# Nanobody mutations at the PRD domain of the GlcA/glcB antiterminator

The starting nanobody covers a largely helical surface on the PRD domain of the GlcA/glcB genes antiterminator from Staphylococcus carnosus. This surface combines aromatic and aliphatic side chains with several histidines and arginines.

Target sequence: EVRLTNEIINKSILIMEHDLKYKIDTNSIQYQRFIRHIQFLIRRLQKGEIIQVNDEFGNMLKAHYPLCYNIAVKIIKMMQQHLDVEVYEAELIYLTLHINHFTQQNEKN

Starting binder: EVQLVESGGGLVQPGGSLTLSCAASGFIFSGGFRAWYRQAPGKKRELVAGVLEGGKVFYMDSVKGRFTISRDNAKNSVYLQMNSLRAEDTAVYYCAAIQIGHDFFQYWGQGTLVTVSS

The two are predicted to dock like this:
């Protein structure tokens, strides 16, 4: 459980670094917030919890933040392989938003 | 603890204008998505307009050019300026906030009624 969660986290960071083209500071507050999001996402998937989302919101994120959306898709596909679960669109949408927030904070550097 | 309170609804004639306000109290991260949804009788709640952290905005097709969403981070408030109102805009309008944090939270206001009628 903890080992699997850490593996998912590490692979998520590698996906982000590759697509964003910079190295993520693992001591940053932004890193800590992202890690906690992943941990809660995994917990929801393992408990079979489903969250609701408006389809128009998802389409808006895909159109306005395609890089963040594509990163989220790669992470979700990786999670589905490791956890052998189906991940619903709502989690993809919220992960996209979290990645966008992460990039906005780093751009202030 | 987070509360969203809408105001500014009311009765207005076709072609008229209204400004809706949504004030938030309690702790809200500065990031995330702020939006207005509406629900007409017998219909599903639908996304009307939204504003993201970076300032990008979204409008449903039927309100483009008529409605303007804006955000005042200092007052922790979101506004919806509604112009050229039509009968089909009659609905309860809800303010929503989607937070970005370690957990997933979605907050809704109680709603404010907008009636467009002669």
């Amino acid at each position: 459980e903890v080992r699997l969660t850490n593996e998912i986290i590490n692979k998520s960071i590698l996906i982000m670094e590759h697509d964003l083209k910079y190295k993520i500071d693992t001591n940053s507050i932004q890193y800590q917030r992202f890690i906690r999001h992943i941990q809660f996402l995994i917990r929801r998937l393992q408990k079979g919890e489903i969250i609701q989302v408006n389809d128009e919101f998802g389409n808006m994120l895909k159109a306005h933040y395609p890089l963040c959306y594509n990163i989220a898709v790669k992470i979700i596909k990786m999670m589905q392989q490791h956890l052998d679960v189906e991940v619903y669109e709502a989690e993809l949408i919220y992960l996209t938003l979290h990645i966008n927030h992460f990039t906005q904070q780093n751009e202030k550097n | 603890e987070v509360q969203l309170v809408e105001s500014g609804g009311g009765l207005v004639q076709p072609g008229g204008s209204l400004t809706l306000s949504c004030a938030a109290s309690g702790f809200i991260f500065s990031g995330g998505f702020r939006a207005w949804y509406r629900q007409a009788p017998g219909k599903k709640r639908e996304l009307v307009a939204g504003v993201l952290e970076g300032g990008k905005v979204f409008y449903m097709d039927s309100v483009k050019g008529r409605f303007t969403i804006s955000r005042d981070n200092a007052k922790n408030s979101v506004y919806l300026q509604m112009n050229s109102l039509r009968a089909e805009d009659t609905a309860v309008y809800y303010c929503a906030a989607i937070q970005i944090g370690h957990d997933f939270f979605q907050y809704w206001g109680q709603g404010t009624l907008v009636t467009v009628s002669s």

All structures here are computed, and every binding outcome is a prediction drawn from the modelled interface, not a measurement. Numbering is sequential along each chain and follows no antibody scheme. Each mutant is compared with the parent, the best design so far, and mutations carry forward only when a mutant becomes the parent.

## G31D

Binder G31, in CDR1, only grazes target H101. With G31D, predicted affinity stays about that of the parent. The aspartate reaches target K108, but binder F33 loses target M60, so gains and losses may cancel.

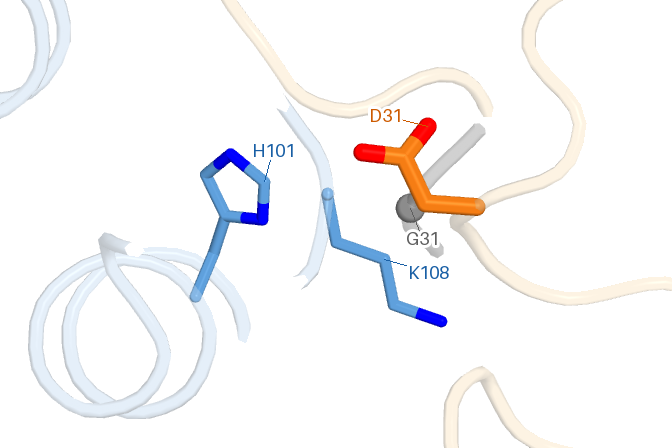
G31D near target H101 and K108, with the old residue gray, the new one orange and target residues blue. In every panel, a dashed line is a polar contact in that particular model; the discussion ignores those that don't recur across predictions.

## F58L+I100F

Binder F58, in CDR2, rests on target M60, and binder I100, in CDR3, lies against target L97, H98 and H101. One would expect F58L+I100F to bind more weakly than the parent. No reliable pose emerges, so contacts cannot explain the loss.

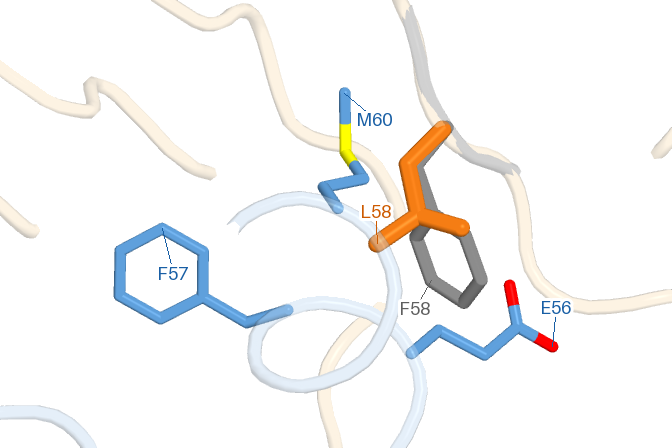
F58L with target E56, F57 and M60, the old binder superimposed on the new pose.

## L52Y+K56V

In CDR2, L52 touches target M60, L61 and Y65, while binder K56 lies along target H64 and Y65 and hydrogen-bonds to the H64 backbone. L52Y+K56V makes for a worse predicted binder. Its placement is too uncertain to support a structural explanation.

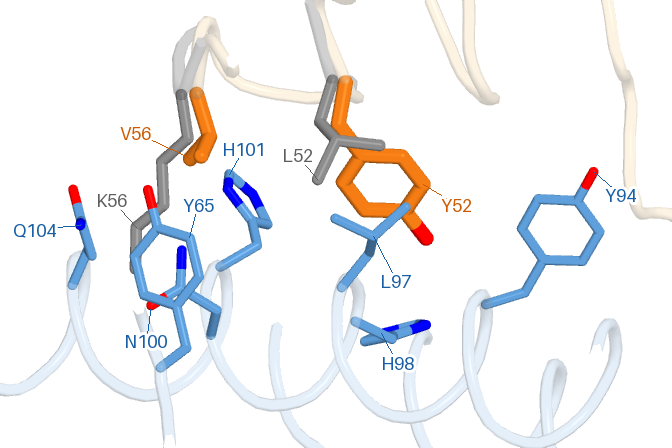
L52Y+K56V with target residues including Y65, L97 and H101, the old binder superimposed on the new pose.

## H102R+F104P

In CDR3, H102 contacts target R36 and F40, and binder F104 contacts target I51 and Y94. Predicted affinity improves with H102R+F104P, which becomes the parent. R102 only brushes target F40 and P104 has no stable contact, but binder F105 takes over target I51 and Y94. The gain may reflect a rearranged loop, though neither mutation is isolated.

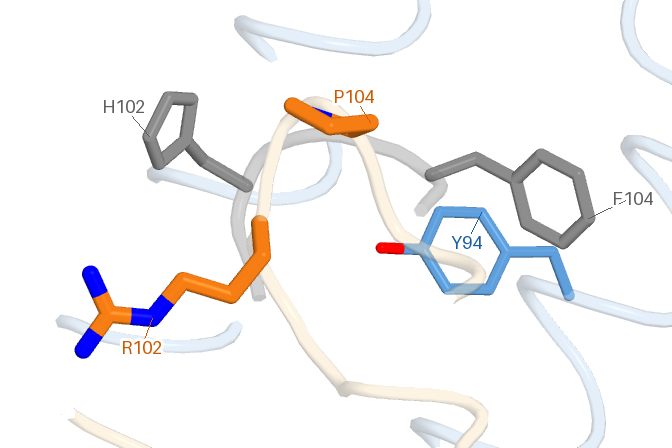
H102R+F104P with target Y94, the old binder superimposed on the new pose.

## F33I+Q99V+F105A

Binder F33, in CDR1, touches target F57 and M60. In CDR3, Q99 has no lasting contact and F105 covers target I51 and Y94. F33I+Q99V+F105A is expected to bind more tightly and becomes the parent.

I33 keeps target F57 and trades M60 for L97. V99 grazes target Y94, to which the A105 backbone hydrogen-bonds, and the binder's G101 backbone gains a bond to target H37. Removing two bulky rings may let the loops settle closer, but the gain belongs to the set.

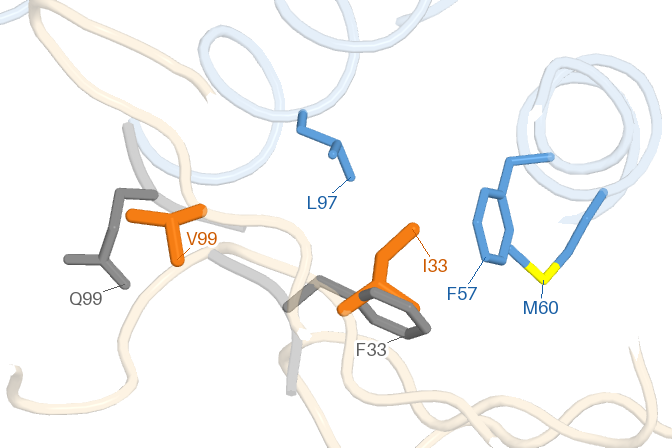
F33I and Q99V with target F57, M60 and L97.

## I98L+G101S

In CDR3, I98 sits among target V53, F57, Y94 and L97, and the binder's G101 backbone bonds to target H37. I98L+G101S makes for a worse binder in the model. L98 keeps the same partners and the S101 backbone bonds to target H37 and H98, so local contacts do not explain the decline. The loosened hold of binder K56 on target H64 and Y65 may contribute.

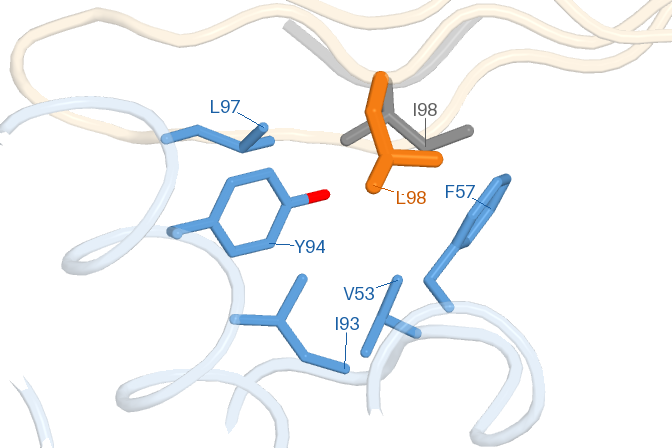
I98L among target V53, F57, Y94 and L97.

## F58L

Binder F58 rests on target M60. Predicted affinity improves greatly with F58L alone, and this mutant becomes the parent. L58 touches target E56 as well as M60. Binder L52 gains target L61, the binder's V57 backbone bonds to target H64, and binder F29 reaches target R33.

The smaller leucine probably seats CDR2 better against this helix. This points to I100F as the liability in F58L+I100F, although that mutant has a different parent.

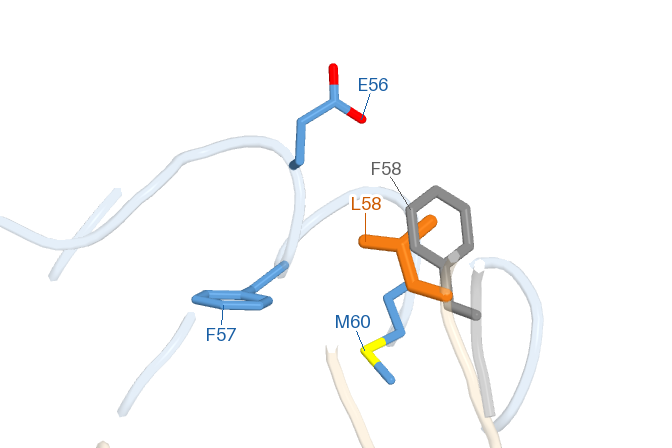
F58L beside target E56, F57 and M60.

## P104I

In the current parent, binder P104 nestles among target H37, R44, I51 and Y94. One would expect P104I to bind far more weakly. Isoleucine keeps only target H37 and Y94, and binder G101 loses its backbone bonds to target H37 and H98. The proline ring probably holds CDR3 in the shape those bonds require.

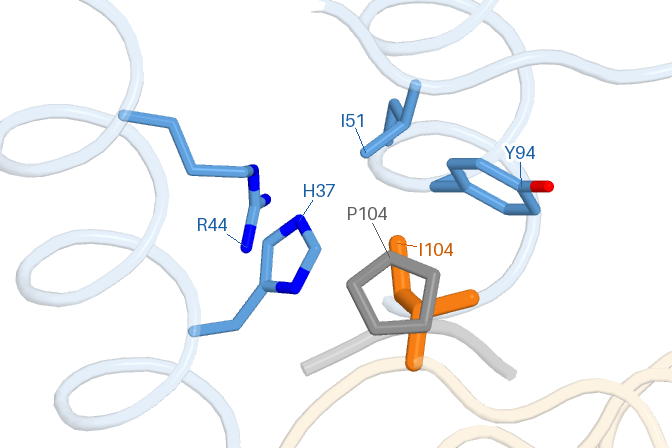
P104I with target H37, R44, I51 and Y94.

## F29W+G31N

In CDR1, F29 lies against target R33 and H101, and binder G31 grazes that histidine. F29W+G31N makes for a much worse predicted binder. W29 finds no steady partner, N31 remains marginal, and binder L52 leaves target M60 and L61. Tryptophan may be too large here, though its effect is not isolated.

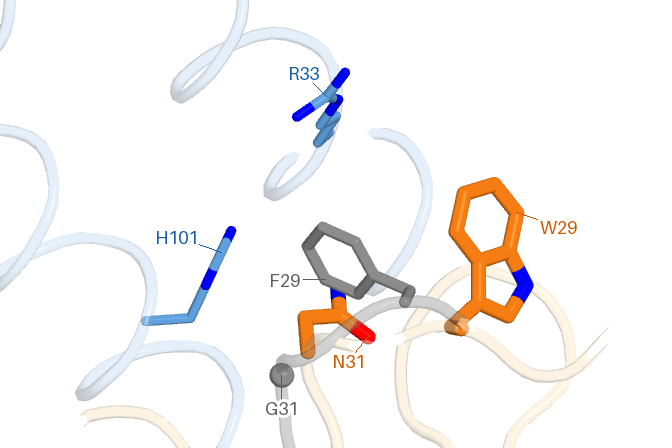
F29W+G31N with target R33 and H101.

## F29N

This mutation alone replaces the binder ring that meets target R33 and H101. Computed affinity falls relative to the parent. N29 makes no stable contact, suggesting that a short amide cannot replace a phenyl ring against the flat faces of arginine and histidine.

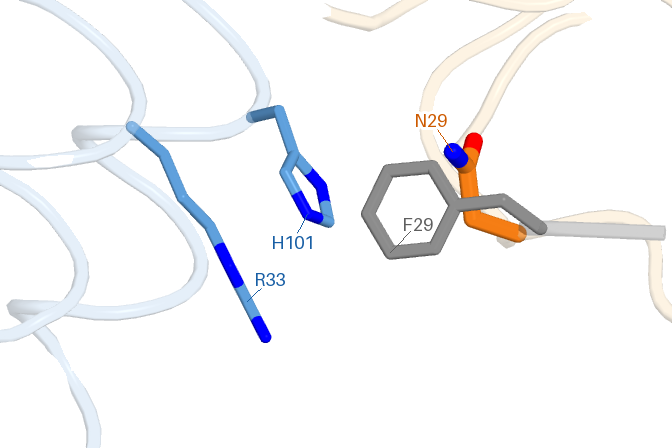
F29N with target R33 and H101.

## F29G+I100T+G101S

Binder F29 meets target R33 and H101, binder I100 meets target L97, H98 and H101, and the binder's G101 backbone bonds to target H37 and H98. F29G+I100T+G101S is expected to bind far more weakly. The pose shifts: G29 loses contact, T100 touches target Y94 and makes a backbone bond to H98, and binder S101 only skims target H37. Trimming two hydrophobic anchors at once plausibly unseats the binder.

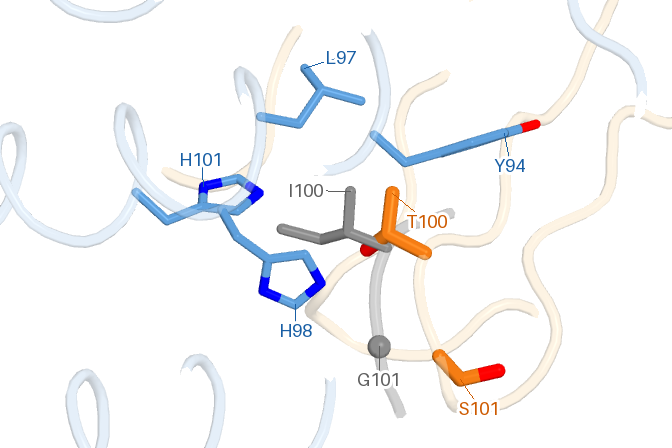
I100T and G101S with target Y94, L97, H98 and H101.

## V57Y+D103I

The V57 backbone in CDR2 bonds to target H64, and D103 in CDR3 forms a salt bridge with target R44. V57Y+D103I is predicted to make a much worse binder. The Y57 backbone bonds to target Y65 instead, and I103 has no steady partner. The lost charge pair is a likely cause, though altered CDR2 contacts may also matter.

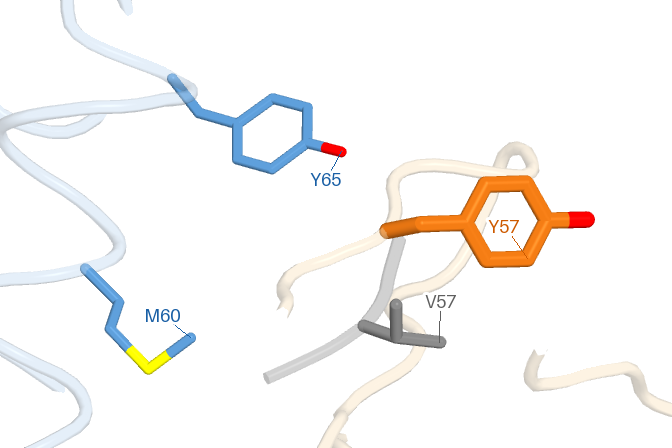
V57Y with target M60 and Y65.

## I33V+R102M

Binder I33 touches target F57 and L97, while binder R102 lies against target F40 and the like-charged R36. Modelled affinity diminishes with I33V+R102M. Both new residues keep the same partners and the charge repulsion is gone, so the contacts leave this result unexplained.

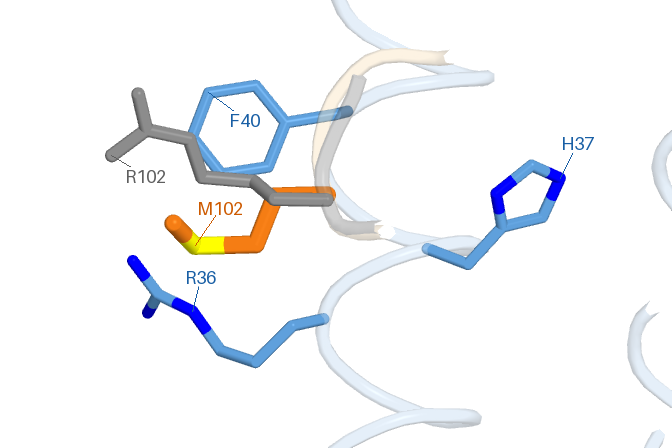
R102M with target R36, H37 and F40.

## I33M+D103Y

Binder I33 spans target F57 and L97, and binder D103 pairs with target R44. One would expect I33M+D103Y to bind far more weakly. M33 loses target L97, and Y103 exchanges the salt bridge for contact with target F40. This again suggests that the acid matters, although it is never replaced alone.

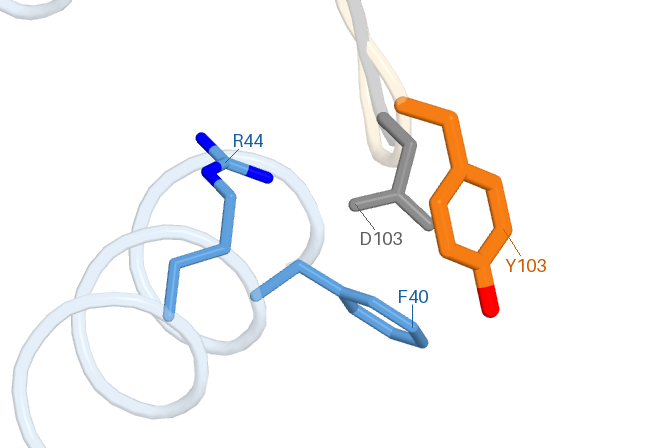
D103Y with target F40 and R44.

## V51F

Binder V51, in CDR2, makes only glancing contact with target M60. V51F makes for a much worse predicted binder. F51 has no steady target contact, and neighbouring L52 loses target M60 and L61. The larger ring may distort CDR2 from within.

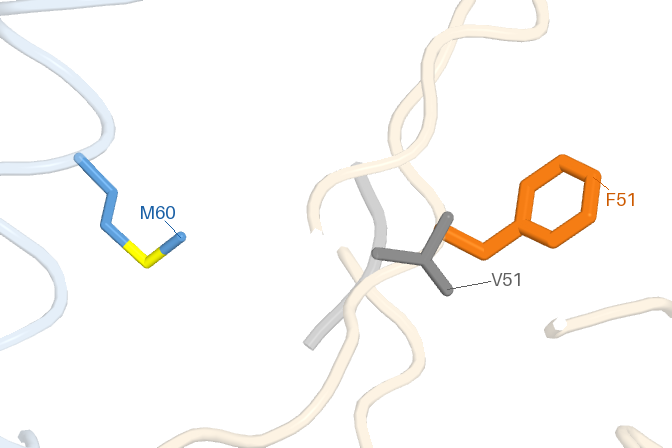
V51F with target M60.

## I100S+G101Y

Binder I100 rests on target L97, H98 and H101, and the binder's G101 backbone bonds to target H37 and H98. Predicted affinity is roughly retained with I100S+G101Y, and the parent stays. S100 hydrogen-bonds with target H37, H98 and the Y94 backbone. Binder Y101 touches and bonds to target R33, which binder F29 releases. The new polar contacts appear to offset the lost packing.

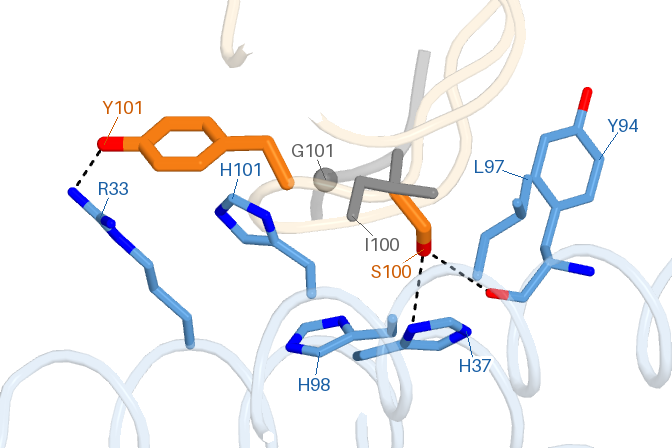
I100S+G101Y with target residues including R33, H37, Y94 and H98.

## L58N+P104Y

Binder L58 touches target E56 and M60, and binder P104 touches target H37, R44, I51 and Y94. L58N+P104Y is expected to bind far more weakly. N58 keeps only target M60. Y104 contacts target I51, V53 and Y94 and bonds with Q52 and Y94, but gives up H37 and R44. The added bonds apparently cannot make up for the leucine's packing, the proline's constraint, or both.

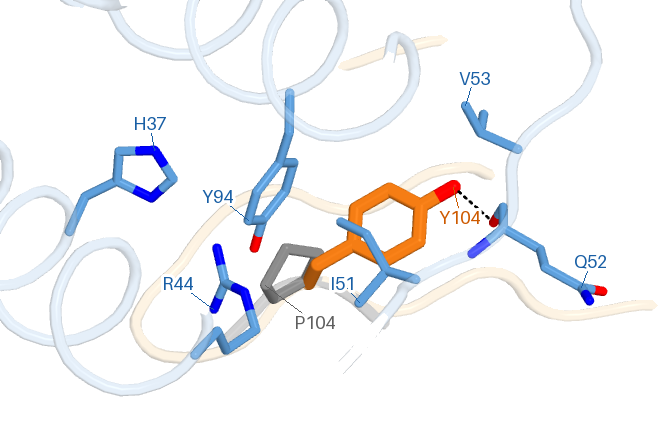
P104Y with target H37, R44, I51, Q52, V53 and Y94.

## E53T

Binder E53, in CDR2, lies against target H101 and hydrogen-bonds to it. E53T makes for a much worse binder in the model. T53 offers only a backbone bond to target Y65, and binder L52 loses target M60 and L61. Threonine probably lacks the reach and charge to hold the histidine.

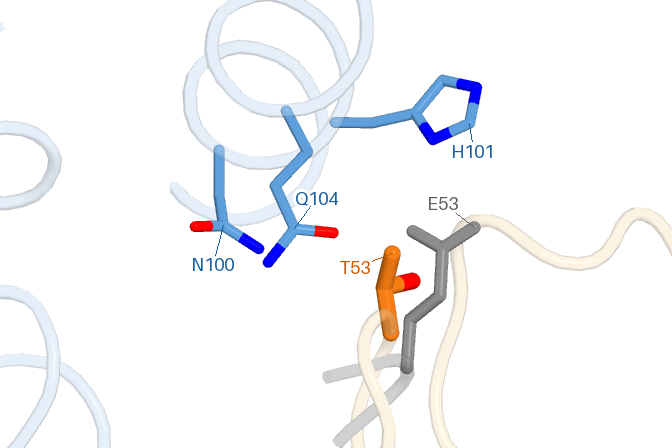
E53T with target N100, H101 and Q104.

## K56H

Binder K56 runs along target H64 and Y65. Predicted affinity diminishes with K56H. H56 keeps both partners and adds a hydrogen bond to target H64, but binder V57 and G101 lose their backbone bonds to target H64 and H98, respectively. Flexible lysine may accommodate those bonds better than a ring does.

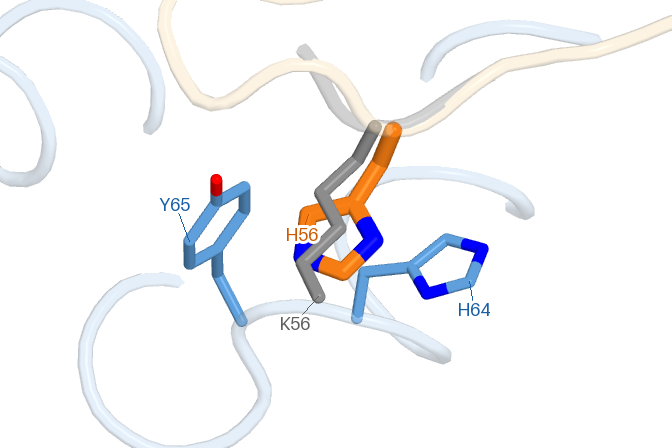
K56H with target H64 and Y65.

## The final design

The best design is the F58L mutant that carries F33I+F58L+Q99V+H102R+F104P+F105A in all. It is predicted to bind far better than the starting nanobody, and its interface is modelled with confidence.

Final binder: EVQLVESGGGLVQPGGSLTLSCAASGFIFSGGIRAWYRQAPGKKRELVAGVLEGGKVLYMDSVKGRFTISRDNAKNSVYLQMNSLRAEDTAVYYCAAIVIGRDPAQYWGQGTLVTVSS

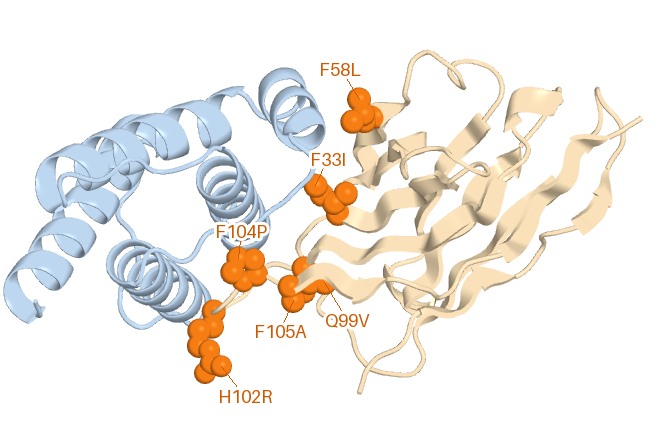
The final complex, with the target pale blue, the binder pale orange and side chains that differ from the start as orange spheres.

## What the target wants from a binder

The predictions favor medium-sized aliphatic side chains at binder positions 33, 52, 58 and 98, covering the hydrophobic patch around target F57, M60, L61 and L97. Leucine at 58 has the most direct support. Beside this patch, they favor binder F29 against target R33 and H101, binder E53 bonded to target H101, and binder K56 along target H64 and Y65.

In CDR3, they favor proline at 104, an acid at 103 facing target R44, and a backbone at 101 that bonds to target H37 and H98. Isoleucine suits binder position 100, although serine paired with tyrosine at 101 does about as well.

The predictions argue against a bulky ring at binder position 51, a short polar residue at 29 or 53, and replacement of D103 or P104. A new hydrogen bond is no assurance of better predicted affinity when existing contacts are lost along with it.